# Designing a minibinder for NHP2-like protein 1

The target was NHP2-like protein 1: MESVVNPKAYPLADAQLTMGILDIIQQAANYKQLKKGANEATKTLNRGISEFVVMAADTEPLEILLHLPLLAEDKNVPYVFVPSKQALGRACGVTRPVIACSVTSNEGSQLKLQIQGLKDSIEKLLI

The starting design was a 79-residue minibinder: QYSDREIVKGIIDAYKELAIQKGIIEEGADESDNYADILTFAYDQEVEDNPEEYENLSEIERDIAVLRALRRKGRRRLQ

This is the structural model for those sequences.
Amino acid sequence: MESVVNPKAYPLADAQLTMGILDIIQQAANYKQLKKGANEATKTLNRGISEFVVMAADTEPLEILLHLPLLAEDKNVPYVFVPSKQALGRACGVTRPVIACSVTSNEGSQLKLQIQGLKDSIEKLLI
Amino acid sequence: QYSDREIVKGIIDAYKELAIQKGIIEEGADESDNYADILTFAYDQEVEDNPEEYENLSEIERDIAVLRALRRKGRRRLQ
């Protein structure tokens, strides 16, 4: 296979995990637990309200996103790449691409168990 | 020829004194605890300093342009 994902897009979710991630992002958008954009994701890490961060591996240039893994590691927040900014945009509820987003904390959220399950899965990739 | 960690550190170094001066972080605070604050400040400062470069861009175009500009400043700091 000669189709190449940038190796700096680590970790990259497989197809099954990507489906779960995009599904929870869509639900998080509906519950207003989602911030879209690289700068908005940085702000959620700064404020300590991020549950996990998702980035698009086909962002050009990818290097504009690479502070997010560093910041997430510093804050012990899981992070992961999905293959497509178009798919990420659709999951976020917009018709344009989204290169990064952050699922945010809500103590009363109906999504709490699903979010924790995805965080656990993402953390296993980071080992 | 710089790693992404080195470039980010260069950005941090370029903006940390101004961030202290503006009260964004405290003088003497652990730098590693404040990277996100300094990077957020650096983004906002770049937009504030160069509004004409960013005012007609969509949000995604602005993020790309600003973050590329910050990375150039980080590389210059390392030289």
């Amino acid at each position: 296979m000669e189709s190449v994902v940038n190796p700096k897009a680590y970790p990259l979710a497989d197809a099954q995990l990507t489906m779960g991630i995009l599904d929870i992002i869509q639900q998080a958008a509906n519950y207003k637990q989602l911030k879209k954009g690289a700068n908005e994701a940085t702000k959620t890490l700064n404020r300590g309200i991020s549950e996990f961060v998702v980035m698009a591996a086909d962002t050009e240039p990818l290097e504009i996103l690479l502070h997010l893994p560093l910041l997430a590691e510093d804050k012990n927040v899981p992070y992961v790449f999905v293959p497509s900014k178009q798919a990420l945009g659709r999951a976020c509820g917009v018709t344009r691409p989204v290169i990064a987003c952050s699922v945010t904390s809500n103590e009363g959220s109906q999504l709490k168990l699903q979010i924790q399950g995805l965080k656990d899965s993402i953390e296993k990739l980071l080992i | 020829q710089y790693s992404d960690r080195e470039i980010v550190k260069g950005i941090i170094d370029a903006y940390k004194e101004l961030a202290i001066q503006k009260g964004i972080i405290e003088e003497g605070a652990d730098e590693s605890d404040n990277y996100a604050d300094i990077l957020t400040f650096a983004y906002d400062q770049e937009v504030e300093d160069n509004p004409e470069e960013y005012e007609n861009l969509s949000e995604i175009e602005r993020d790309i342009a600003v973050l590329r500009a910050l990375r150039r400043k980080g590389r210059r700091r390392l030289q």

All structures here were computed rather than measured, as was every verdict on whether a change strengthened, weakened or preserved binding.

## Along the binder's third and first helices

The first trial, L67M, replaced a branched leucine in the binder's third helix with a more flexible methionine. The starting design had no reliable pose on the target, so Leu67 had no contacts to go by. Against the target, L67M made for an essentially unchanged binder in the predictions. The variant could not be placed with confidence either, and the starting design was kept.

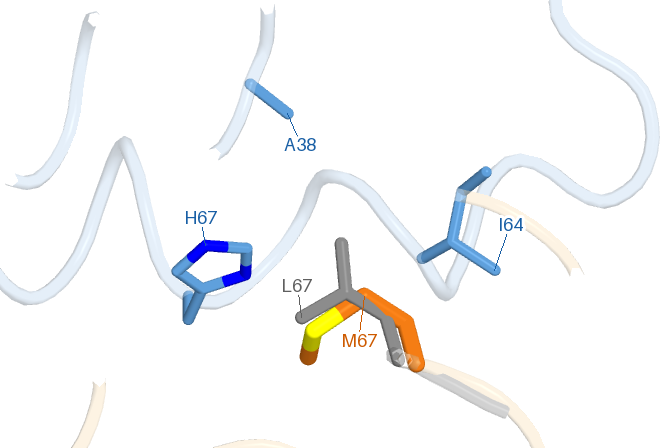
L67M is shown with the old side chain in gray, the new one in orange, and target residues Ala38, Ile64 and His67 in blue. The close-ups each come from a single predicted structure, whose polar contacts are dashed; a bond that most other predictions lack is treated as absent in the text.

R71K, in the same helix, kept the positive charge of the binder's Arg71 on a smaller group. The arginine's partners were likewise unknown. Versus the best design so far, R71K was predicted to bind worse. No trustworthy pose emerged, leaving the decline unexplained.

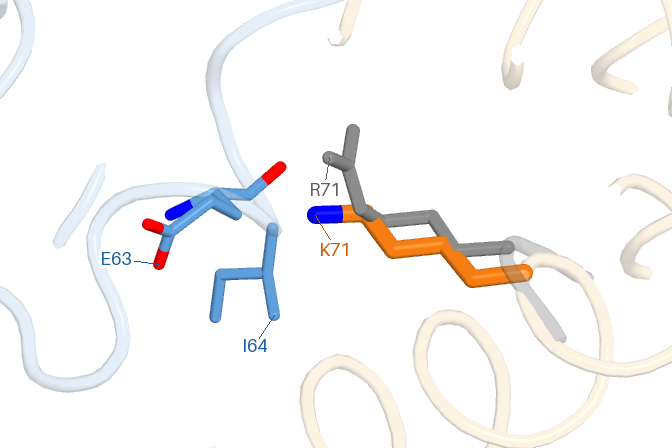
R71K is shown with target residues Glu63 and Ile64.

R5H put a shorter, mostly neutral histidine in place of Arg5, a residue in the binder's first helix with no assignable contacts. The computed call on R5H: worse. The binder's position remained uncertain, so no particular interaction could be blamed.

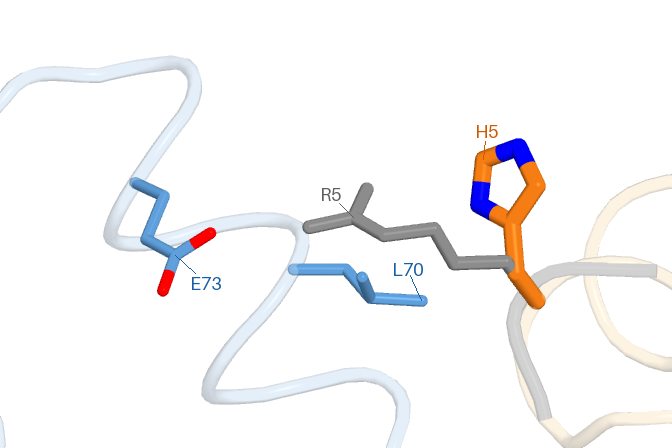
R5H appears beside target residues Leu70 and Glu73.

Back in the third helix, E59N removed the negative charge of the binder's Glu59, whose place against the target was also unsettled. In the models, E59N made for a binder about as good as before. There was still no dependable pose, and the starting sequence remained the best design so far.

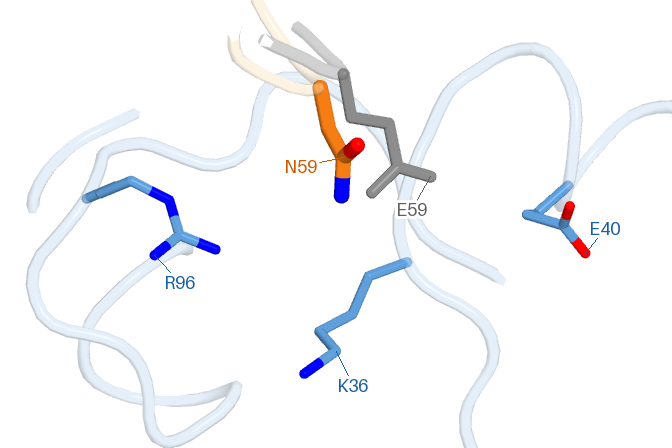
E59N is shown with target residues Lys36, Glu40 and Arg96.

## The start of the third helix

I60Y exchanged the binder's Ile60, again without defined contacts, for a larger, aromatic tyrosine. Versus the best design so far, I60Y was predicted to bind far better. The binder now had a credible pose, with Tyr60 lying against the target's Lys85, Pro97 and Ile99.

The target's Pro97 and Ile99 are nonpolar loop residues, and Lys85 contributes a long hydrocarbon stem from a helix. A broad ring probably covered this patch better than a compact isoleucine could, helping to fix the binder's orientation. I60Y was carried forward.

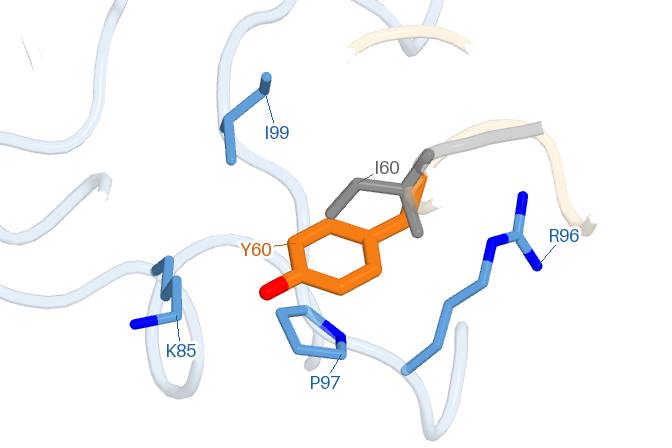
I60Y is shown among target residues Lys85, Arg96, Pro97 and Ile99.

D63L came about one helical turn further on. The binder's Asp63 had rested against the target's Ala38 and formed a hydrogen bond to its backbone. The predicted verdict on D63L: far worse. The binder no longer had a well-defined position. Leucine is branched much like aspartate, but its side chain cannot accept a hydrogen bond, which suggested that this polar link helped hold the helix in place. Asp63 stayed.

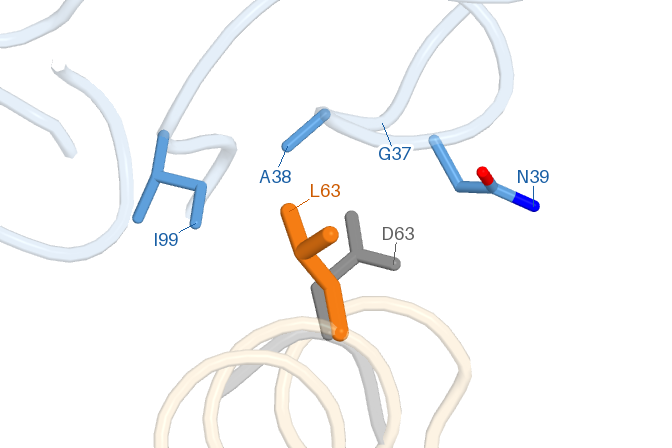
D63L is laid onto the earlier design's pose, with target residues Gly37, Ala38, Asn39 and Ile99.

## Facing the target's Pro61, Glu63 and Ile64

R68L replaced Arg68, a residue of the binder's third helix that touched the target's loop residue Pro61, with an uncharged leucine. Against the target, R68L made for a binder of about the same predicted strength. Leu68 touched Pro61 and also reached the target's Ile64. The charge appeared dispensable, with leucine standing in for arginine's hydrocarbon stem, but the change was not adopted.

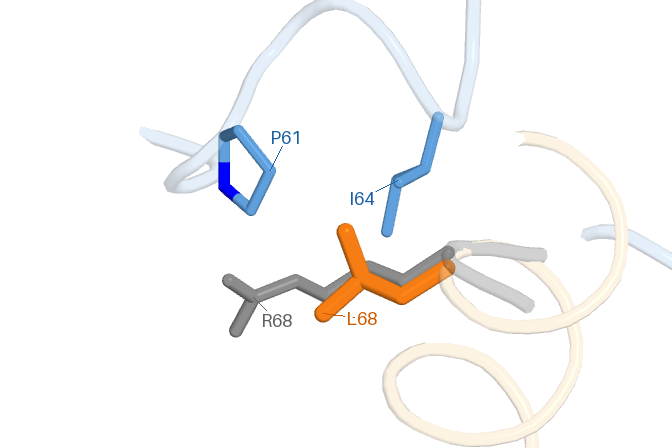
R68L is shown with target residues Pro61 and Ile64.

R68F put an aromatic ring at the same position, again in place of the arginine beside the target's Pro61. Compared with the best design so far, R68F was expected to bind worse. Phe68 still touched Pro61, so the contacts alone did not explain the drop. A rigid ring may have fitted this spot less easily than arginine or leucine.

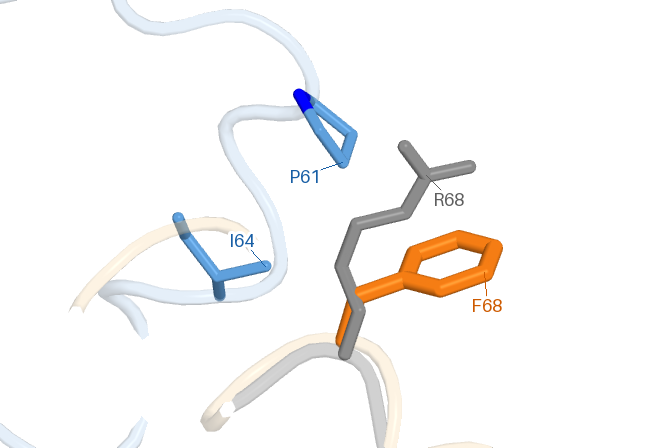
R68F appears beside target residues Pro61 and Ile64.

R71W returned to the binder's Arg71, which now lay against the target's Glu63 and Ile64 and donated a hydrogen bond to the Glu63 backbone. The computed call on R71W: far better. Trp71 kept both neighbors but gave up the hydrogen bond, while the binder's Arg75 gained a salt bridge with the target's Glu63.

The likely benefit was a division of labor, with the broad indole ring covering this stretch of target helix and another arginine pairing with its charge. Lysine, which had fared worse here in the starting design, offers no comparable surface. R71W joined I60Y in the best design so far.

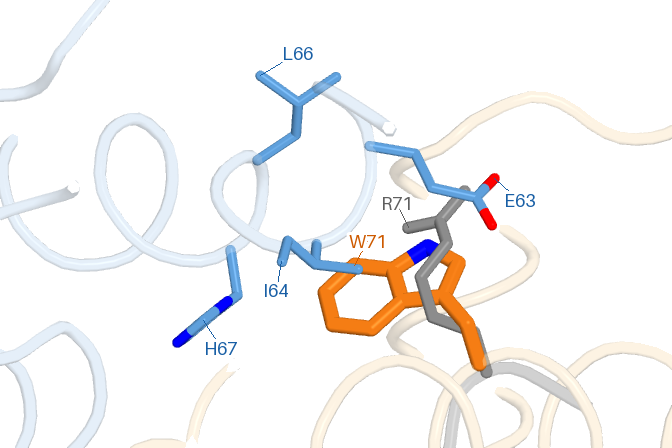
R71W is shown with target residues Glu63, Ile64, Leu66 and His67.

## The binder's second helix

Y43W enlarged the ring of the binder's Tyr43, which leaned from the second helix onto the target's Asn39. Against the target, Y43W made for a worse binder in the predictions. Trp43 still touched Asn39. Elsewhere, the binder's Asp63 picked up a contact with the target's Ile99, and the binder's Glu59 no longer sat near the like charge of the target's Glu40. Neither shift explained the loss. Perhaps a small, polar asparagine offered little to a bigger, greasier ring. Tyr43 was retained.

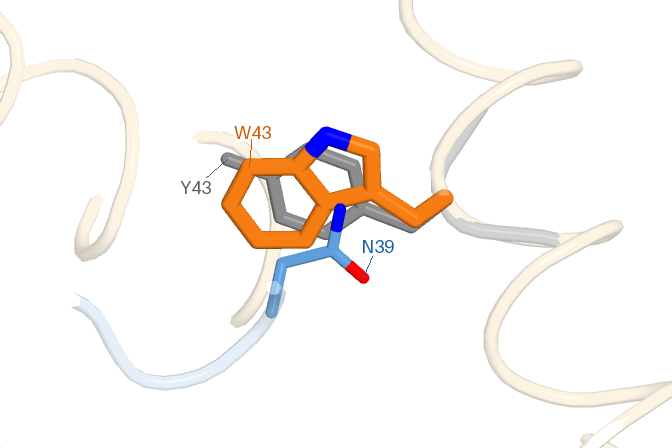
Y43W is shown next to target residue Asn39.

A36L added bulk to the binder's Ala36, which nestled against Asn46 and Leu71, both in target helices. Versus the best design so far, A36L was predicted to bind far worse. Leu36 kept those partners and reached the target's Lys75. However, the binder's Leu39 lost touch with the target's His67, as did the binder's Thr40 with the target's Thr42. The larger side chain probably acted as a wedge, propping the second helix away from the surface.

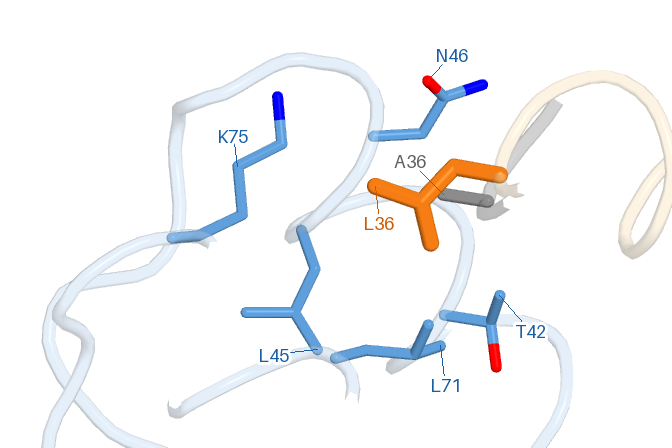
A36L is shown among target residues Thr42, Leu45, Asn46, Leu71 and Lys75.

A36F placed a flat ring where the same alanine met the target's Asn46 and Leu71. The modelled verdict on A36F: far worse. Phe36 touched the target's Leu45, Asn46, Leu71 and Lys75, and the binder's Glu59 moved clear of the target's Glu40. Yet the binder's Leu39 again parted from the target's His67. Both larger residues had gained contacts at a neighbor's expense, suggesting that position 36 had to be small for the helix to sit closely. Ala36 stayed.

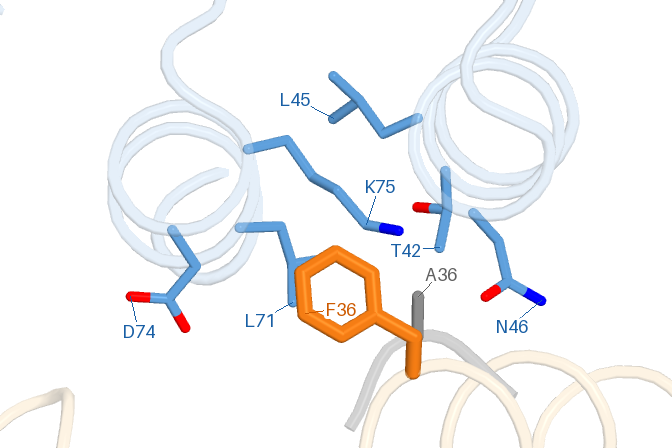
A36F is shown among target residues Thr42, Leu45, Asn46, Leu71, Asp74 and Lys75.

## The target's Pro97 loop

Y60R swapped the binder's Tyr60, which covered the target's Lys85, Pro97 and Ile99, for a flexible, positively charged arginine. Against the target, Y60R was predicted to make for a far worse binder. No reliable pose remained. Repulsion from the target's Lys85 and nearby Arg96 may have contributed, but uncharged isoleucine had also failed to settle the binder. The simplest reading was that the tyrosine ring itself mattered, and Tyr60 was kept.

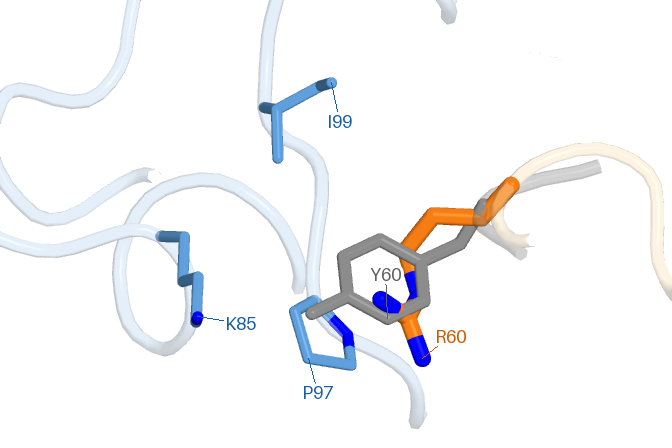
Y60R is shown with target residues Lys85, Pro97 and Ile99.

## Around the target's His67, Leu71 and Asn46

L39N introduced a polar amide into the second helix, where the binder's Leu39 pressed against the target's His67 and Leu71. Relative to the best design so far, L39N bound far worse in the predictions. The variant could not be confidently positioned. Asparagine has roughly leucine's outline, so the likely cause was the loss of hydrophobic character, along with the cost of stripping water from an amide.

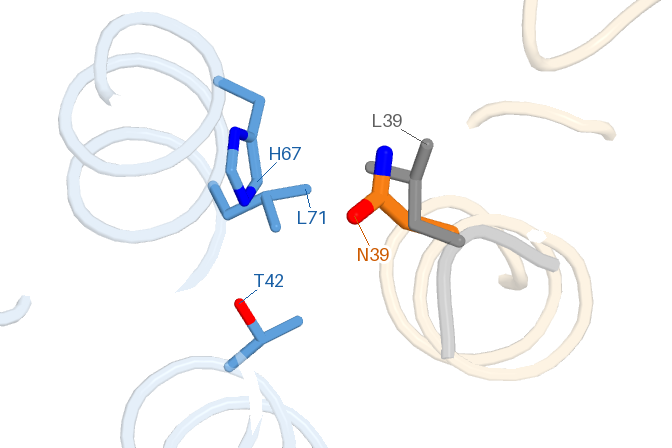
L39N appears with target residues Thr42, His67 and Leu71.

L39S tried a small serine in place of the same leucine, opposite the target's His67 and Leu71. The computed call on L39S: far worse. Once more the pose became uncertain. Polar residues of different sizes had now fared alike, supporting the idea that this patch needed a substantial nonpolar partner. Leu39 remained.

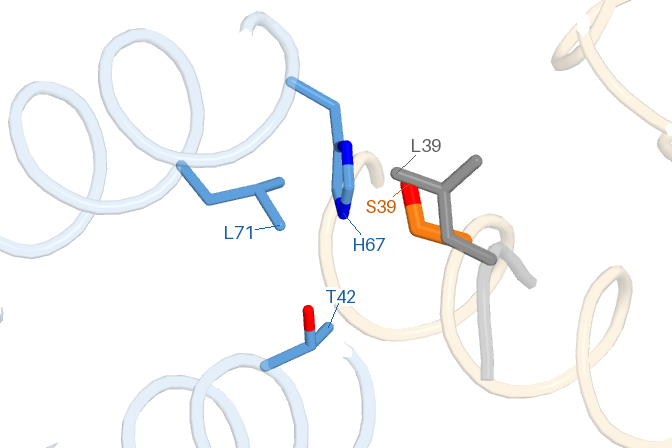
L39S is shown with target residues Thr42, His67 and Leu71.

D37A trimmed the binder's Asp37, also in the second helix, to an alanine. The aspartate had formed a hydrogen bond with the target's Asn46. Versus the best design so far, D37A was predicted to bind better. Ala37 bonded to Asn46 through its own backbone, although the binder's Thr40 lost its contact with the target's Thr42.

With the backbone able to satisfy Asn46, the design may have benefited from shedding a charged group that is costly to bury. Alanine also favors helices more than aspartate does. D37A was carried forward alongside I60Y and R71W.

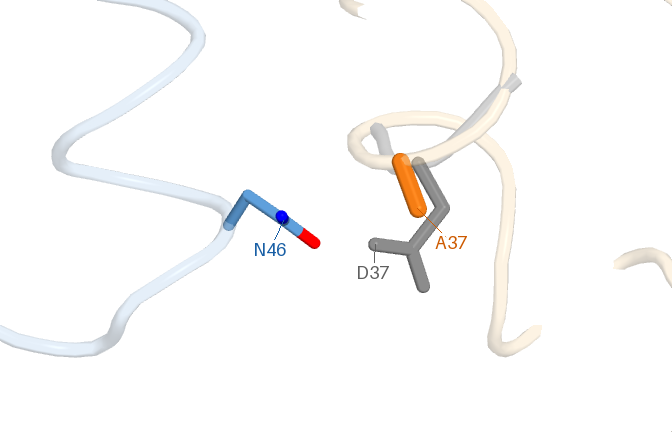
D37A is shown next to target residue Asn46.

## Beside the target's Pro61

R68I put an isoleucine in place of the binder's Arg68, which by now touched both Pro61 and Ile64 of the target. The predicted verdict on R68I: little or no difference. Ile68 touched only Pro61. Further away, the binder's Asp63 gained a hydrogen bond to the backbone of the target's Asn39, while the binder's Tyr60 lost contact with the target's Lys85. These shifts may have offset each other, and as with leucine, an aliphatic side chain seemed an adequate substitute. Arg68 was retained.

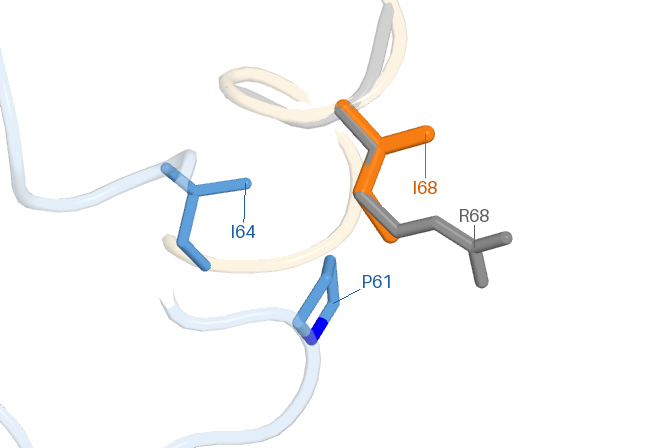
R68I is shown with target residues Pro61 and Ile64.

## The whole interface

The best design overall combined D37A, I60Y and R71W. It had a confidently modelled interface and was predicted to bind far better than the starting design.

Its sequence was: QYSDREIVKGIIDAYKELAIQKGIIEEGADESDNYAAILTFAYDQEVEDNPEEYENLSEYERDIAVLRALWRKGRRRLQ

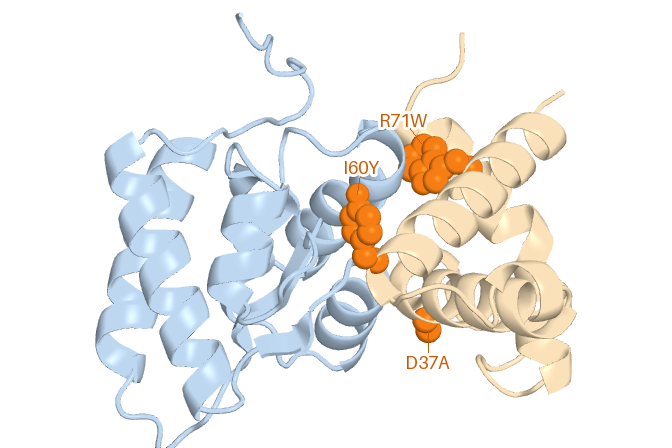
The final complex is shown with the target in pale blue, the binder in pale orange, and the side chains changed by D37A/I60Y/R71W as orange spheres.

The predictions favored aromatic anchors on the binder's third helix: tyrosine at position 60 against the target's Lys85, Arg96, Pro97 and Ile99, and tryptophan at position 71 against the target's Glu63, Ile64 and Leu66. Between them, they favored an aspartate at position 63, able to accept a hydrogen bond from the backbone of the target's Ala38. Salt bridges flanked these anchors in the final model, joining the binder's Glu59 to the target's Arg96 and the binder's Arg75 to the target's Glu63, though no trial isolated their value in that pose.

On the second helix, the predictions favored a small alanine at position 36, alanine over aspartate at 37, and a hydrophobic leucine at 39 against the target's His67 and Leu71. Position 68 in the third helix was more forgiving, accepting arginine, leucine or isoleucine.

The binder changes most strongly disfavored were bulk at position 36, polar residues at 39, arginine at 60 and leucine at 63. Tryptophan at 43 and phenylalanine at 68 also lowered predicted binding, so large rings were favored only at particular sites, apparently those where the target offered a surface for them to lie against.